Reading a binder for the RadA surface, one swap at a time

The target is RadA, a bacterial DNA repair protein, here from a Rikenellaceae bacterium; the stretch used may be only one domain of it. The binder is a small helical protein of 64 residues. Both are given below, each numbered from its first residue.

Target sequence: MTDPACDLAIVVAILSSNFDLSVSPSYCFAGEVGLSGEIRPVSQIERRVAEAEKLGFSTIFISKYNKPFSNGKKSKIKIIELSDIPSLVRNLFQQ

Starting binder sequence: MIKKITREELQELLEDEEPIIELVAESMEKNGYHVDDEFFKNQKKKFKELFIKAVLAFFELREQ

The two are predicted to dock like this:
């Protein structure tokens, strides 16, 4: 595994398996997780969002700190921006 | 899929972190990822830290 954007998906897998959390298969995650638990921006975020939409995901979870990008053309995918692991947990467990 | 890690189990893992990598691997396989030794090469410390951060964040939410 060589893509740091997979970090966020790994955290979700841990939460799902260890705390009886049902995570929608239509959710996609792209973010690097730092030493203090912050969710860092990843390269090519605009392309990653477009690919997730093309593949049929309903929602993508990304860092709040990615560079601004345009997805204003009738984008159907919901984008959820997260700052850190606690905010991820709140989103997944309190929705 | 009812099994939940407990605070007692977390305490045991903090004292002996060897099992954490196996738990991470099991978690990923349950979520559809195939993992092997190459996946973890040079990244075991990172994955142990991700596991601990995720579990602690869950416990902190439950205390709210």
């Amino acid at each position: 595994m060589t893509d740091p954007a997979c970090d966020l998906a790994i955290v979700v897998a841990i939460l799902s398996s260890n705390f009886d959390l049902s995570v929608s298969p239509s959710y996609c995650f792209a973010g690097e997780v730092g030493l203090s638990g912050e969710i860092r921006p990843v390269s090519q975020i605009e392309r990653r969002v477009a690919e997730a939409e093309k593949l049929g995901f309903s929602t993508i979870f990304i860092s709040k700190y990615n560079k601004p990008f345009s997805n204003g053309k009738k984008s159907k995918i919901k984008i959820i921006e997260l700052s850190d692991i606690p905010s991820l947990v709140r989103n997944l467990f309190q929705q | 899929m009812i099994k939940k890690i407990t605070r007692e189990e977390l305490q045991e893992l903090l004292e002996d972190e060897e099992p954490i990598i196996e738990l991470v691997a099991e978690s990923m396989e349950k979520n559809g990822y195939h993992v092997d030794d190459e996946f973890f090469k040079n990244q075991k410390k990172k994955f142990k830290e991700l596991f601990i951060k995720a579990v602690l964040a869950f416990f902190e939410l439950r205390e709210q």

The site on the target is mostly a helix running from about Pro4 to Asn18, with its greasy residues Ile10, Val11, Ile14 and Leu15 facing the binder. Around it lie the loop at Phe19 and Asp20, a strand edge near Val33, and a second helix offering Val89, Arg90 and Phe93. Acidic Asp7 adds a charged spot. The starting binder covers this ground chiefly with its long third helix, helped by its second helix and its first few residues. Every structure and every ranking here is a model's prediction, not a measurement, so real experiments could disagree. The starting binder is the first reference, and each design is compared with the reference of the moment.

What happens if S27A, on the binder's second helix, is combined with F51I on its third? The design ranks far worse, and the reference stays. In the reference, the binder's Ser27 rests on target Ile14 and hydrogen-bonds to Ser17 and Asn18, while the binder's Phe51 also covers Ile14. The new complex has no reliable pose, so its contacts can't be read. Both swaps remove something near Ile14, and the loss can't be assigned to either.

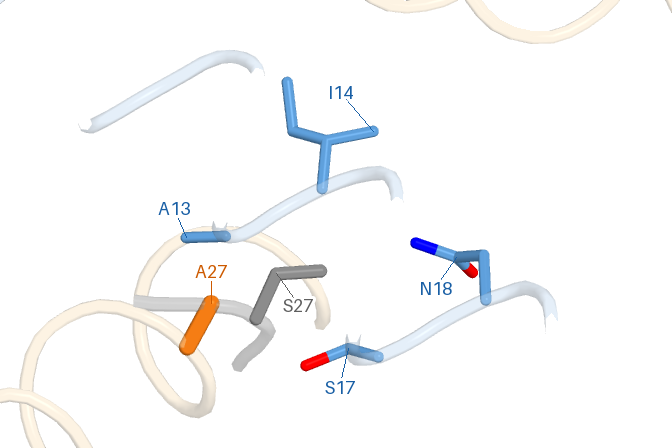
Binder swap S27A laid onto the earlier design's pose, old side chain gray and new one orange, with target Ala13, Ile14, Ser17 and Asn18 in blue. In every panel, a dashed line is a polar contact in that particular model; a bond that most other predictions lack is treated as absent in the text.

Next, how does the third helix take A57E/F58L, two neighboring swaps? Predicted affinity falls sharply, and the reference is kept. The binder's Ala57 sits against target Ile85 and Pro86, and its Phe58 against Leu15, Phe19 and Phe93. No trustworthy placement comes back for Glu57 or Leu58. Putting a charge against a greasy patch is a likely problem, but Phe58 changes too, so the blame stays shared.

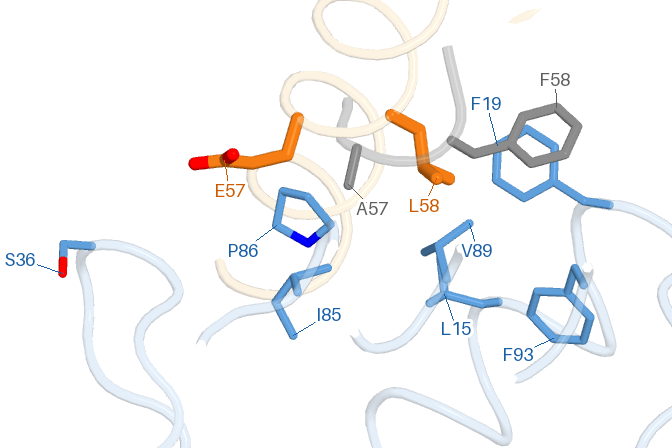
Binder swaps A57E and F58L, shown with target residues including Leu15, Phe19, Ile85, Pro86 and Phe93.

Does K46M/L61Q, with one swap near each end of the third helix, help? It is predicted to bind worse than the reference, which remains in place. The binder's Lys46 forms a salt bridge with target Asp7; Met46 has no charge and only grazes Asp7 and Ile10. The binder's Leu61 touches Val89, Arg90 and Phe93, whereas Gln61 keeps only Val89. The binder's Tyr33 gains contact with Ala13. Losing the charge pair and some greasy contact may both matter, but the design doesn't separate them.

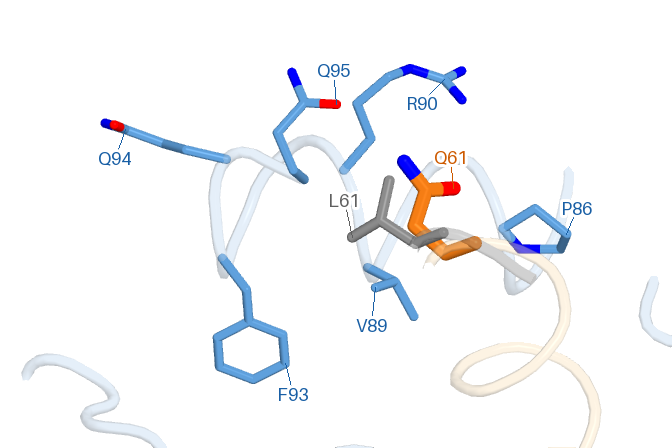
Binder swap L61Q beside target Val89, Arg90 and Phe93.

What does F59V do, trimming an aromatic residue on the third helix? This design is predicted to bind more weakly, so the reference is unchanged. The binder's Phe59 lies against target Phe19, and the model gives no dependable position for Val59. A plausible reason is that the smaller, non-aromatic valine covers Phe19 less well.

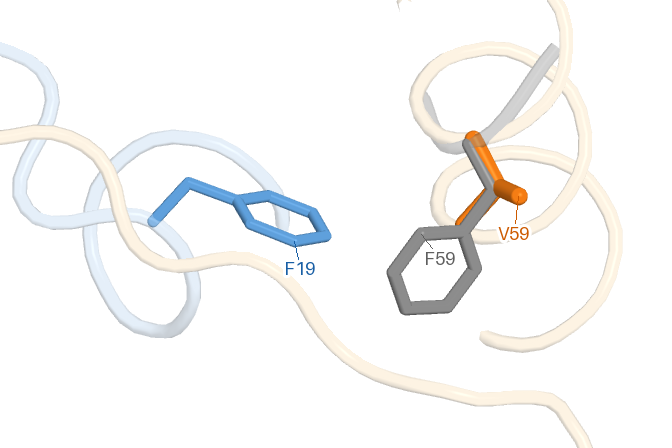
Binder swap F59V and target Phe19.

Could M28W/F59Y do better, with a larger side chain on the second helix and a hydroxyl added at position 59? It ranks worse, and the reference holds. The binder's Tyr59 keeps the contact with target Phe19, but Trp28 finds no lasting partner where Met28 had covered Ile10. The binder's first residues also loosen: Lys4 leaves Phe19, and Ile5 loses its backbone hydrogen bond and its packing with Asn18. Tryptophan's bulk may fit poorly here, though the paired swap leaves that unproven.

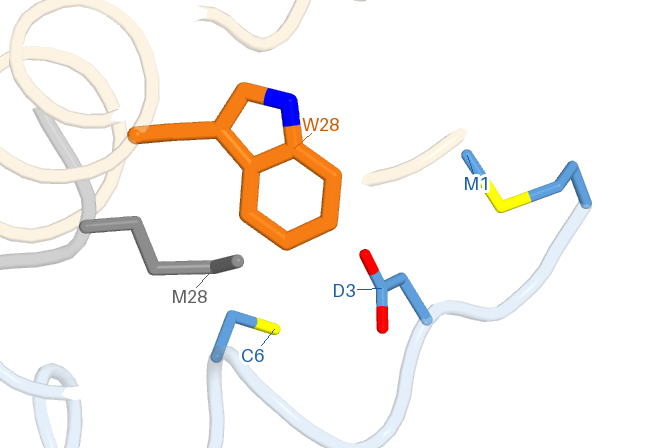
Binder swap M28W, with the old binder laid onto the new pose, near target Met1, Asp3 and Cys6.

Is methionine a fair replacement for phenylalanine in F47M, midway along the third helix? Predicted affinity falls by a large margin, and the reference stays as it was. The binder's Phe47 covers target Ile10; for Met47 the model offers no pose to rely on. Both side chains are greasy, so the loss may reflect the missing aromatic ring rather than polarity.

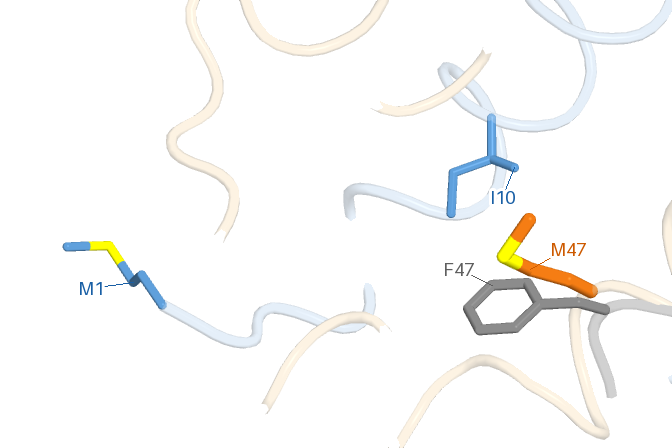
Binder swap F47M with target Met1 and Ile10.

What if the charge is reversed with K46E? The design is predicted to bind far more weakly, and the reference is retained. The binder's Lys46 pairs with target Asp7, and a glutamate there would set negative against negative. That repulsion is the likely reason, although the uncertain pose shows no new contacts to confirm it.

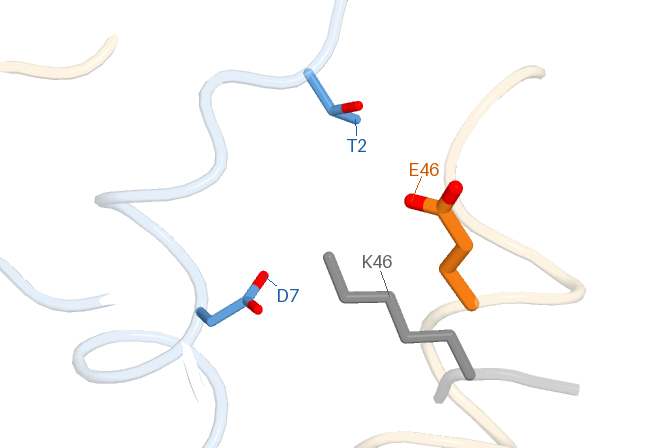
Binder swap K46E with target Thr2 and Asp7.

How does the second helix respond to S27N, which keeps a polar side chain but enlarges it? It ranks far worse than the reference, which is not replaced. The binder's Ser27 touches target Ile14, hydrogen-bonds to Asn18, and bonds to Ser17 through its own backbone. Asn27 has no confidently modelled contacts. Since polarity is kept, the extra size is the likelier difficulty.

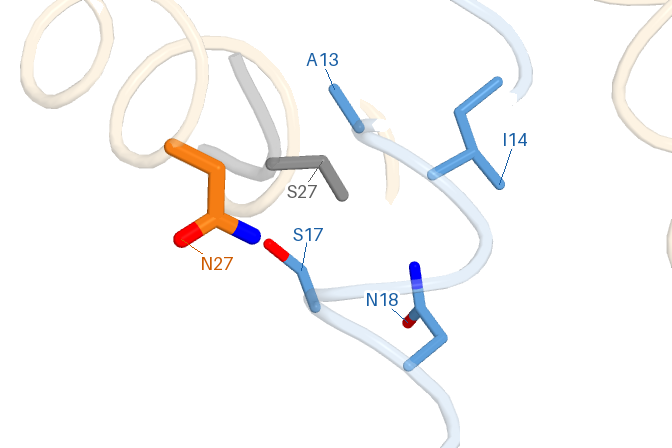
Binder swap S27N laid onto the earlier design's pose, with target Ala13, Ile14, Ser17 and Asn18.

Does the binder's first residue matter, as tested by M1Y? Predicted affinity stays about level, so the reference carries on. Neither Met1 nor Tyr1 of the binder holds a steady contact with the target, which fits a swap of little consequence.

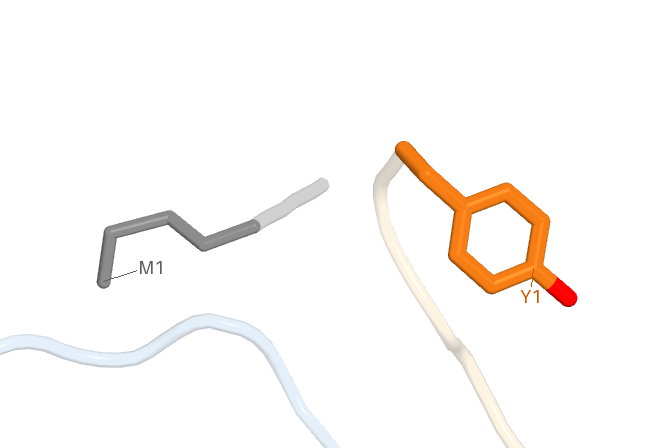
Binder swap M1Y, with the old binder laid onto the new pose and no target residue close enough to be drawn.

Can a neutral polar residue stand in for the lysine, as in K46N? The design is expected to reduce affinity greatly, and the reference remains. The binder's Lys46 has its salt bridge with target Asp7, while asparagine is shorter and carries no charge to pair with it. That is the probable cost, though the model can't place Asn46 securely.

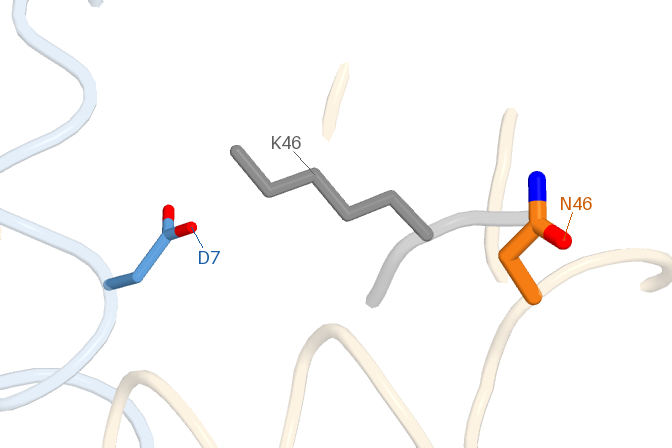
Binder swap K46N laid onto the earlier design's pose, with target Asp7.

Is there room for A54V on the inner face of the third helix? It is predicted to bind far worse, and the reference does not move. The binder's Ala54 sits against target Leu15; what Val54 touches is left unresolved. Valine is just as greasy but larger, so crowding is a reasonable inference.

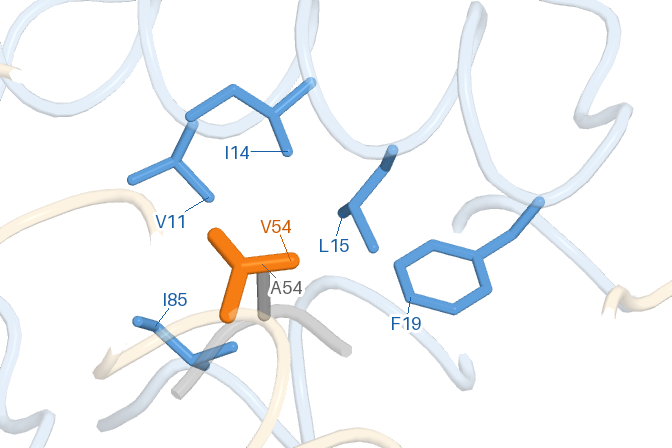
Binder swap A54V among target Val11, Ile14, Leu15, Phe19 and Ile85.

What does M1S do at the binder's first residue? This design is predicted to bind better and becomes the new reference, carrying Ser1. Neither the old nor the new side chain steadily touches the target. Elsewhere, the binder's Tyr33 gains target Met1 and its Ala54 gains Ile14, while Ser27 loses its backbone hydrogen bond to Ser17. How a serine at the end would bring this about is not clear from the contacts.

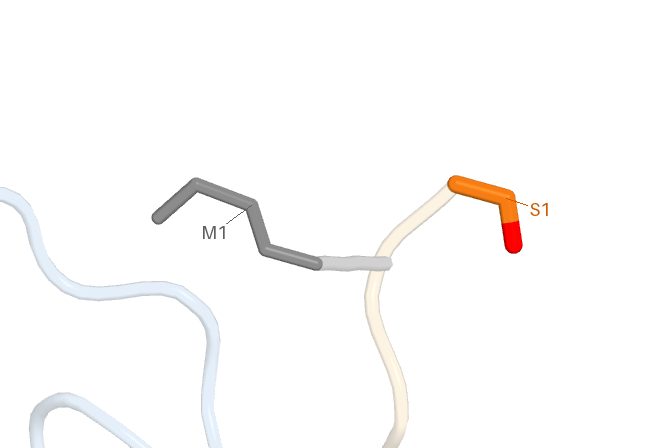
Binder swap M1S, with the old binder laid onto the new pose and no target residue close enough to be drawn.

Now I2L/K46R: a reshaped greasy residue near the start of the chain, and one positive charge exchanged for another. How does the pair fare? Predicted affinity rises, and both swaps pass into the reference. The binder's Ile2 had only a slight contact with target Asp20; Leu2 makes a backbone-to-backbone hydrogen bond with Asn18 and rests on Asn18 and Phe19. Arg46 keeps the salt bridge with Asp7. The new contacts at Leu2 may help, but the two swaps are not tested apart.

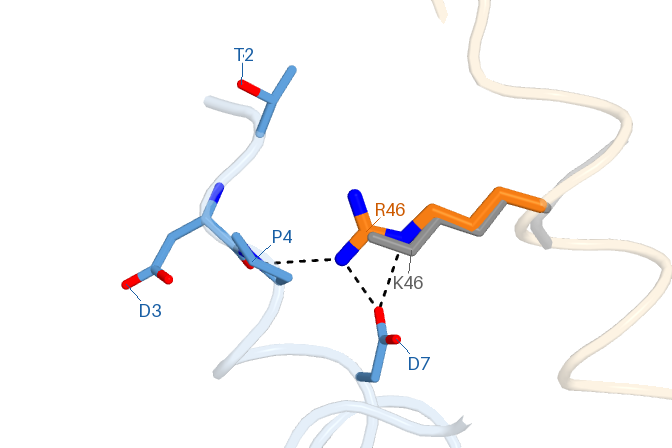
Binder swap K46R with target Thr2, Asp3, Pro4 and Asp7.

Would a flexible side chain serve at position 58, as in F58M? It is predicted to bind more tightly, and Met58 joins the reference. The binder's Phe58 touched target Phe19 and Phe93; Met58 touches those two plus Leu15 and Val89. Nearby, the binder's Lys3 gains a salt bridge with Asp20, Leu23 reaches Asn18, and Asn31 hydrogen-bonds to Ser17. The wider greasy contact probably contributes.

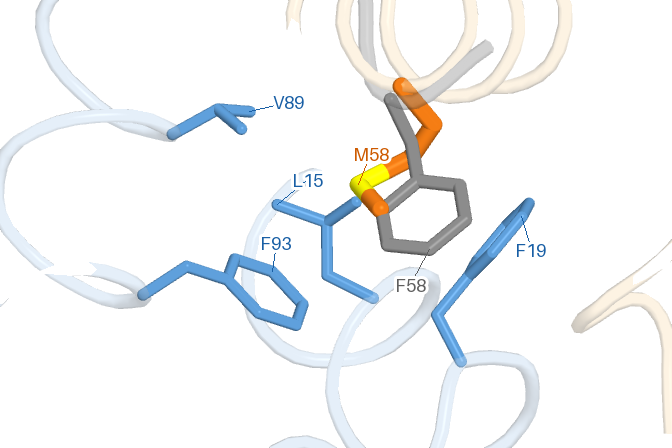
Binder swap F58M with target Leu15, Phe19, Val89 and Phe93.

If more greasy surface is useful, does L61F near the end of the third helix add to it? The design ranks worse, and the reference stays with Leu61. The binder's Phe61 keeps target Val89 and Phe93 and adds Arg90, while Arg62 gains Phe19. Yet Leu23 loses Asn18, Lys53 loses Ser36 and Ala57 loses Val89. The larger ring may disturb its surroundings more than its own contact repays.

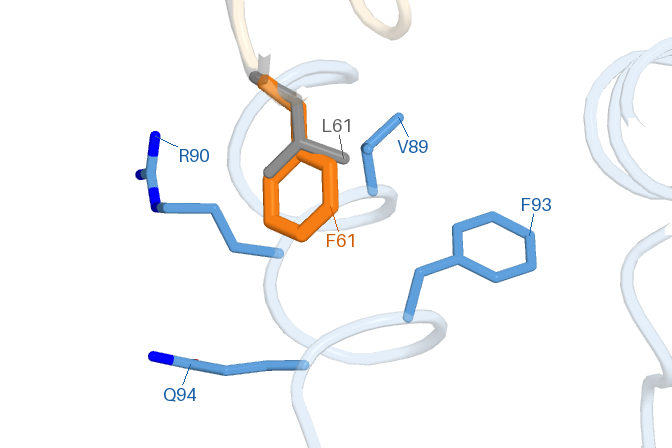
Binder swap L61F with target Val89, Arg90, Phe93 and Gln94.

What is the tyrosine hydroxyl worth at position 33, in the loop after the second helix? With Y33F, predicted affinity is about the same, and the reference is not changed. The binder's Tyr33 touches target Met1; Phe33 does too, and adds Ala9 and Ile10. The hydroxyl seems dispensable, but the added contacts bring no predicted gain.

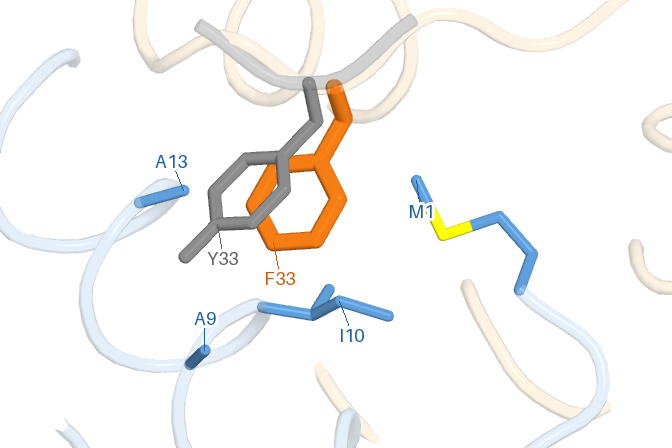
Binder swap Y33F with target Met1, Ala9, Ile10 and Ala13.

How does the middle of the third helix tolerate L50F/A54P? It is predicted to bind far more weakly, leaving the reference intact. The binder's Leu50 covers target Asp7, Ile10, Val11 and Val33, and its Ala54 covers Ile14 and Leu15. Neither replacement is placed with confidence. Proline tends to break helices, a likely fault, but the larger Phe50 could also contribute.

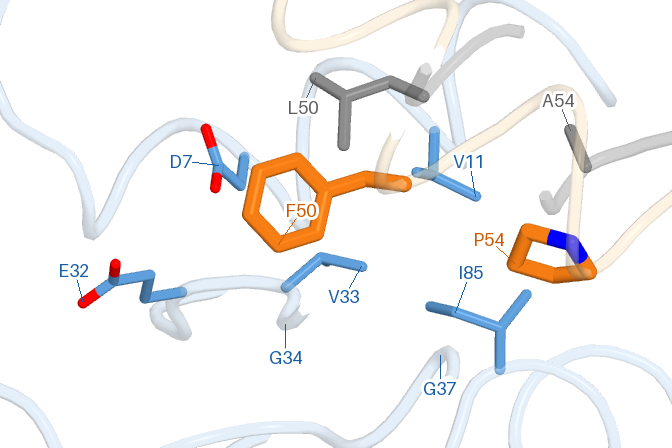
Binder swaps L50F and A54P laid onto the earlier design's pose, with target residues including Asp7, Val11 and Val33.

Can the aromatic residue at the start of the third helix grow, as in F39W? Predicted affinity falls steeply, and the reference keeps Phe39. That side chain rests on target Met1 and Thr2, whereas the contacts of Trp39 remain unknown. Both are aromatic, so tryptophan's greater size is the more likely trouble.

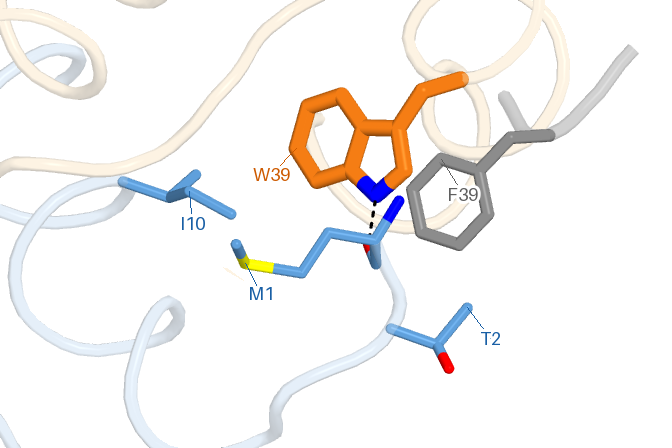
Binder swap F39W with target Met1, Thr2 and Ile10.

Finally, what does S27A do alone, on the current reference? It ranks about the same, so Ser27 stays. The binder's Ala27 gives up Ile14 and the hydrogen bond to Asn18 but touches Ala13. Ser1 gains a hydrogen bond to Asp20, while Leu23 loses Asn18, Asn31 loses Ser17 and Lys53 loses Ser36. These mixed changes may roughly cancel.

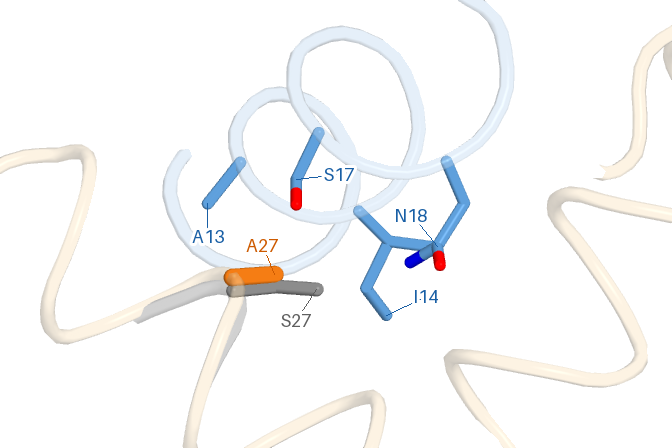
Binder swap S27A with target Ala13, Ile14, Ser17 and Asn18.

The best design is therefore the reference carrying M1S/I2L/K46R/F58M, and it is predicted to bind far better than the starting binder.

Final binder sequence: SLKKITREELQELLEDEEPIIELVAESMEKNGYHVDDEFFKNQKKRFKELFIKAVLAMFELREQ

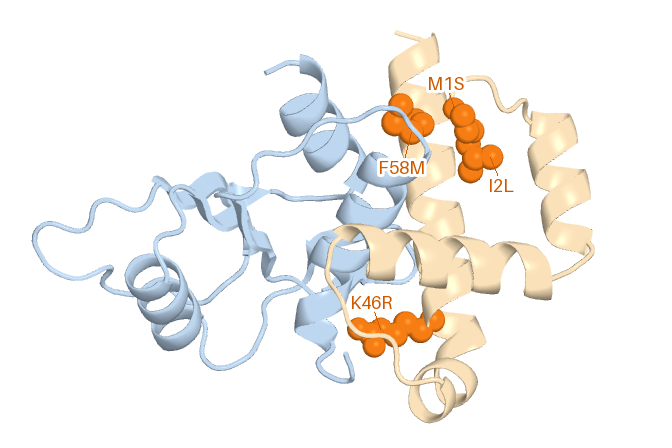
The whole final complex, target pale blue and binder pale orange, with the side chains that differ from the start as orange spheres.

What, then, does this target want from a binder? The predictions favor a positive charge at position 46, facing target Asp7: lysine and arginine both keep the salt bridge, while glutamate and asparagine rank far worse. Arg46 in the final model also hydrogen-bonds to the backbone of target Met1 and Asp3. Methionine there was tried only alongside L61Q, so its own cost is uncertain.

Along the greasy groove, fit appears to count as much as greasiness. Phenylalanine is favored at 39 and 47, over tryptophan and methionine respectively, and at 59 over valine. At 58, methionine is favored over phenylalanine; leucine failed there only in company with A57E. Leucine at 61 is preferred to phenylalanine. Position 54 favors alanine over the larger valine, and position 27 accepts serine or alanine but not asparagine.

Near the chain's start, Leu2 is promising, though its benefit is not separated from that of Arg46. Ser1 is favored for reasons the contacts do not reveal, and position 33 takes tyrosine or phenylalanine equally well. The things to avoid, as far as these predictions go, are a negative charge facing Asp7 and extra bulk where the helices sit close to the target. A charge at 57 and a proline at 54 also look risky, though each was tried only with a second swap.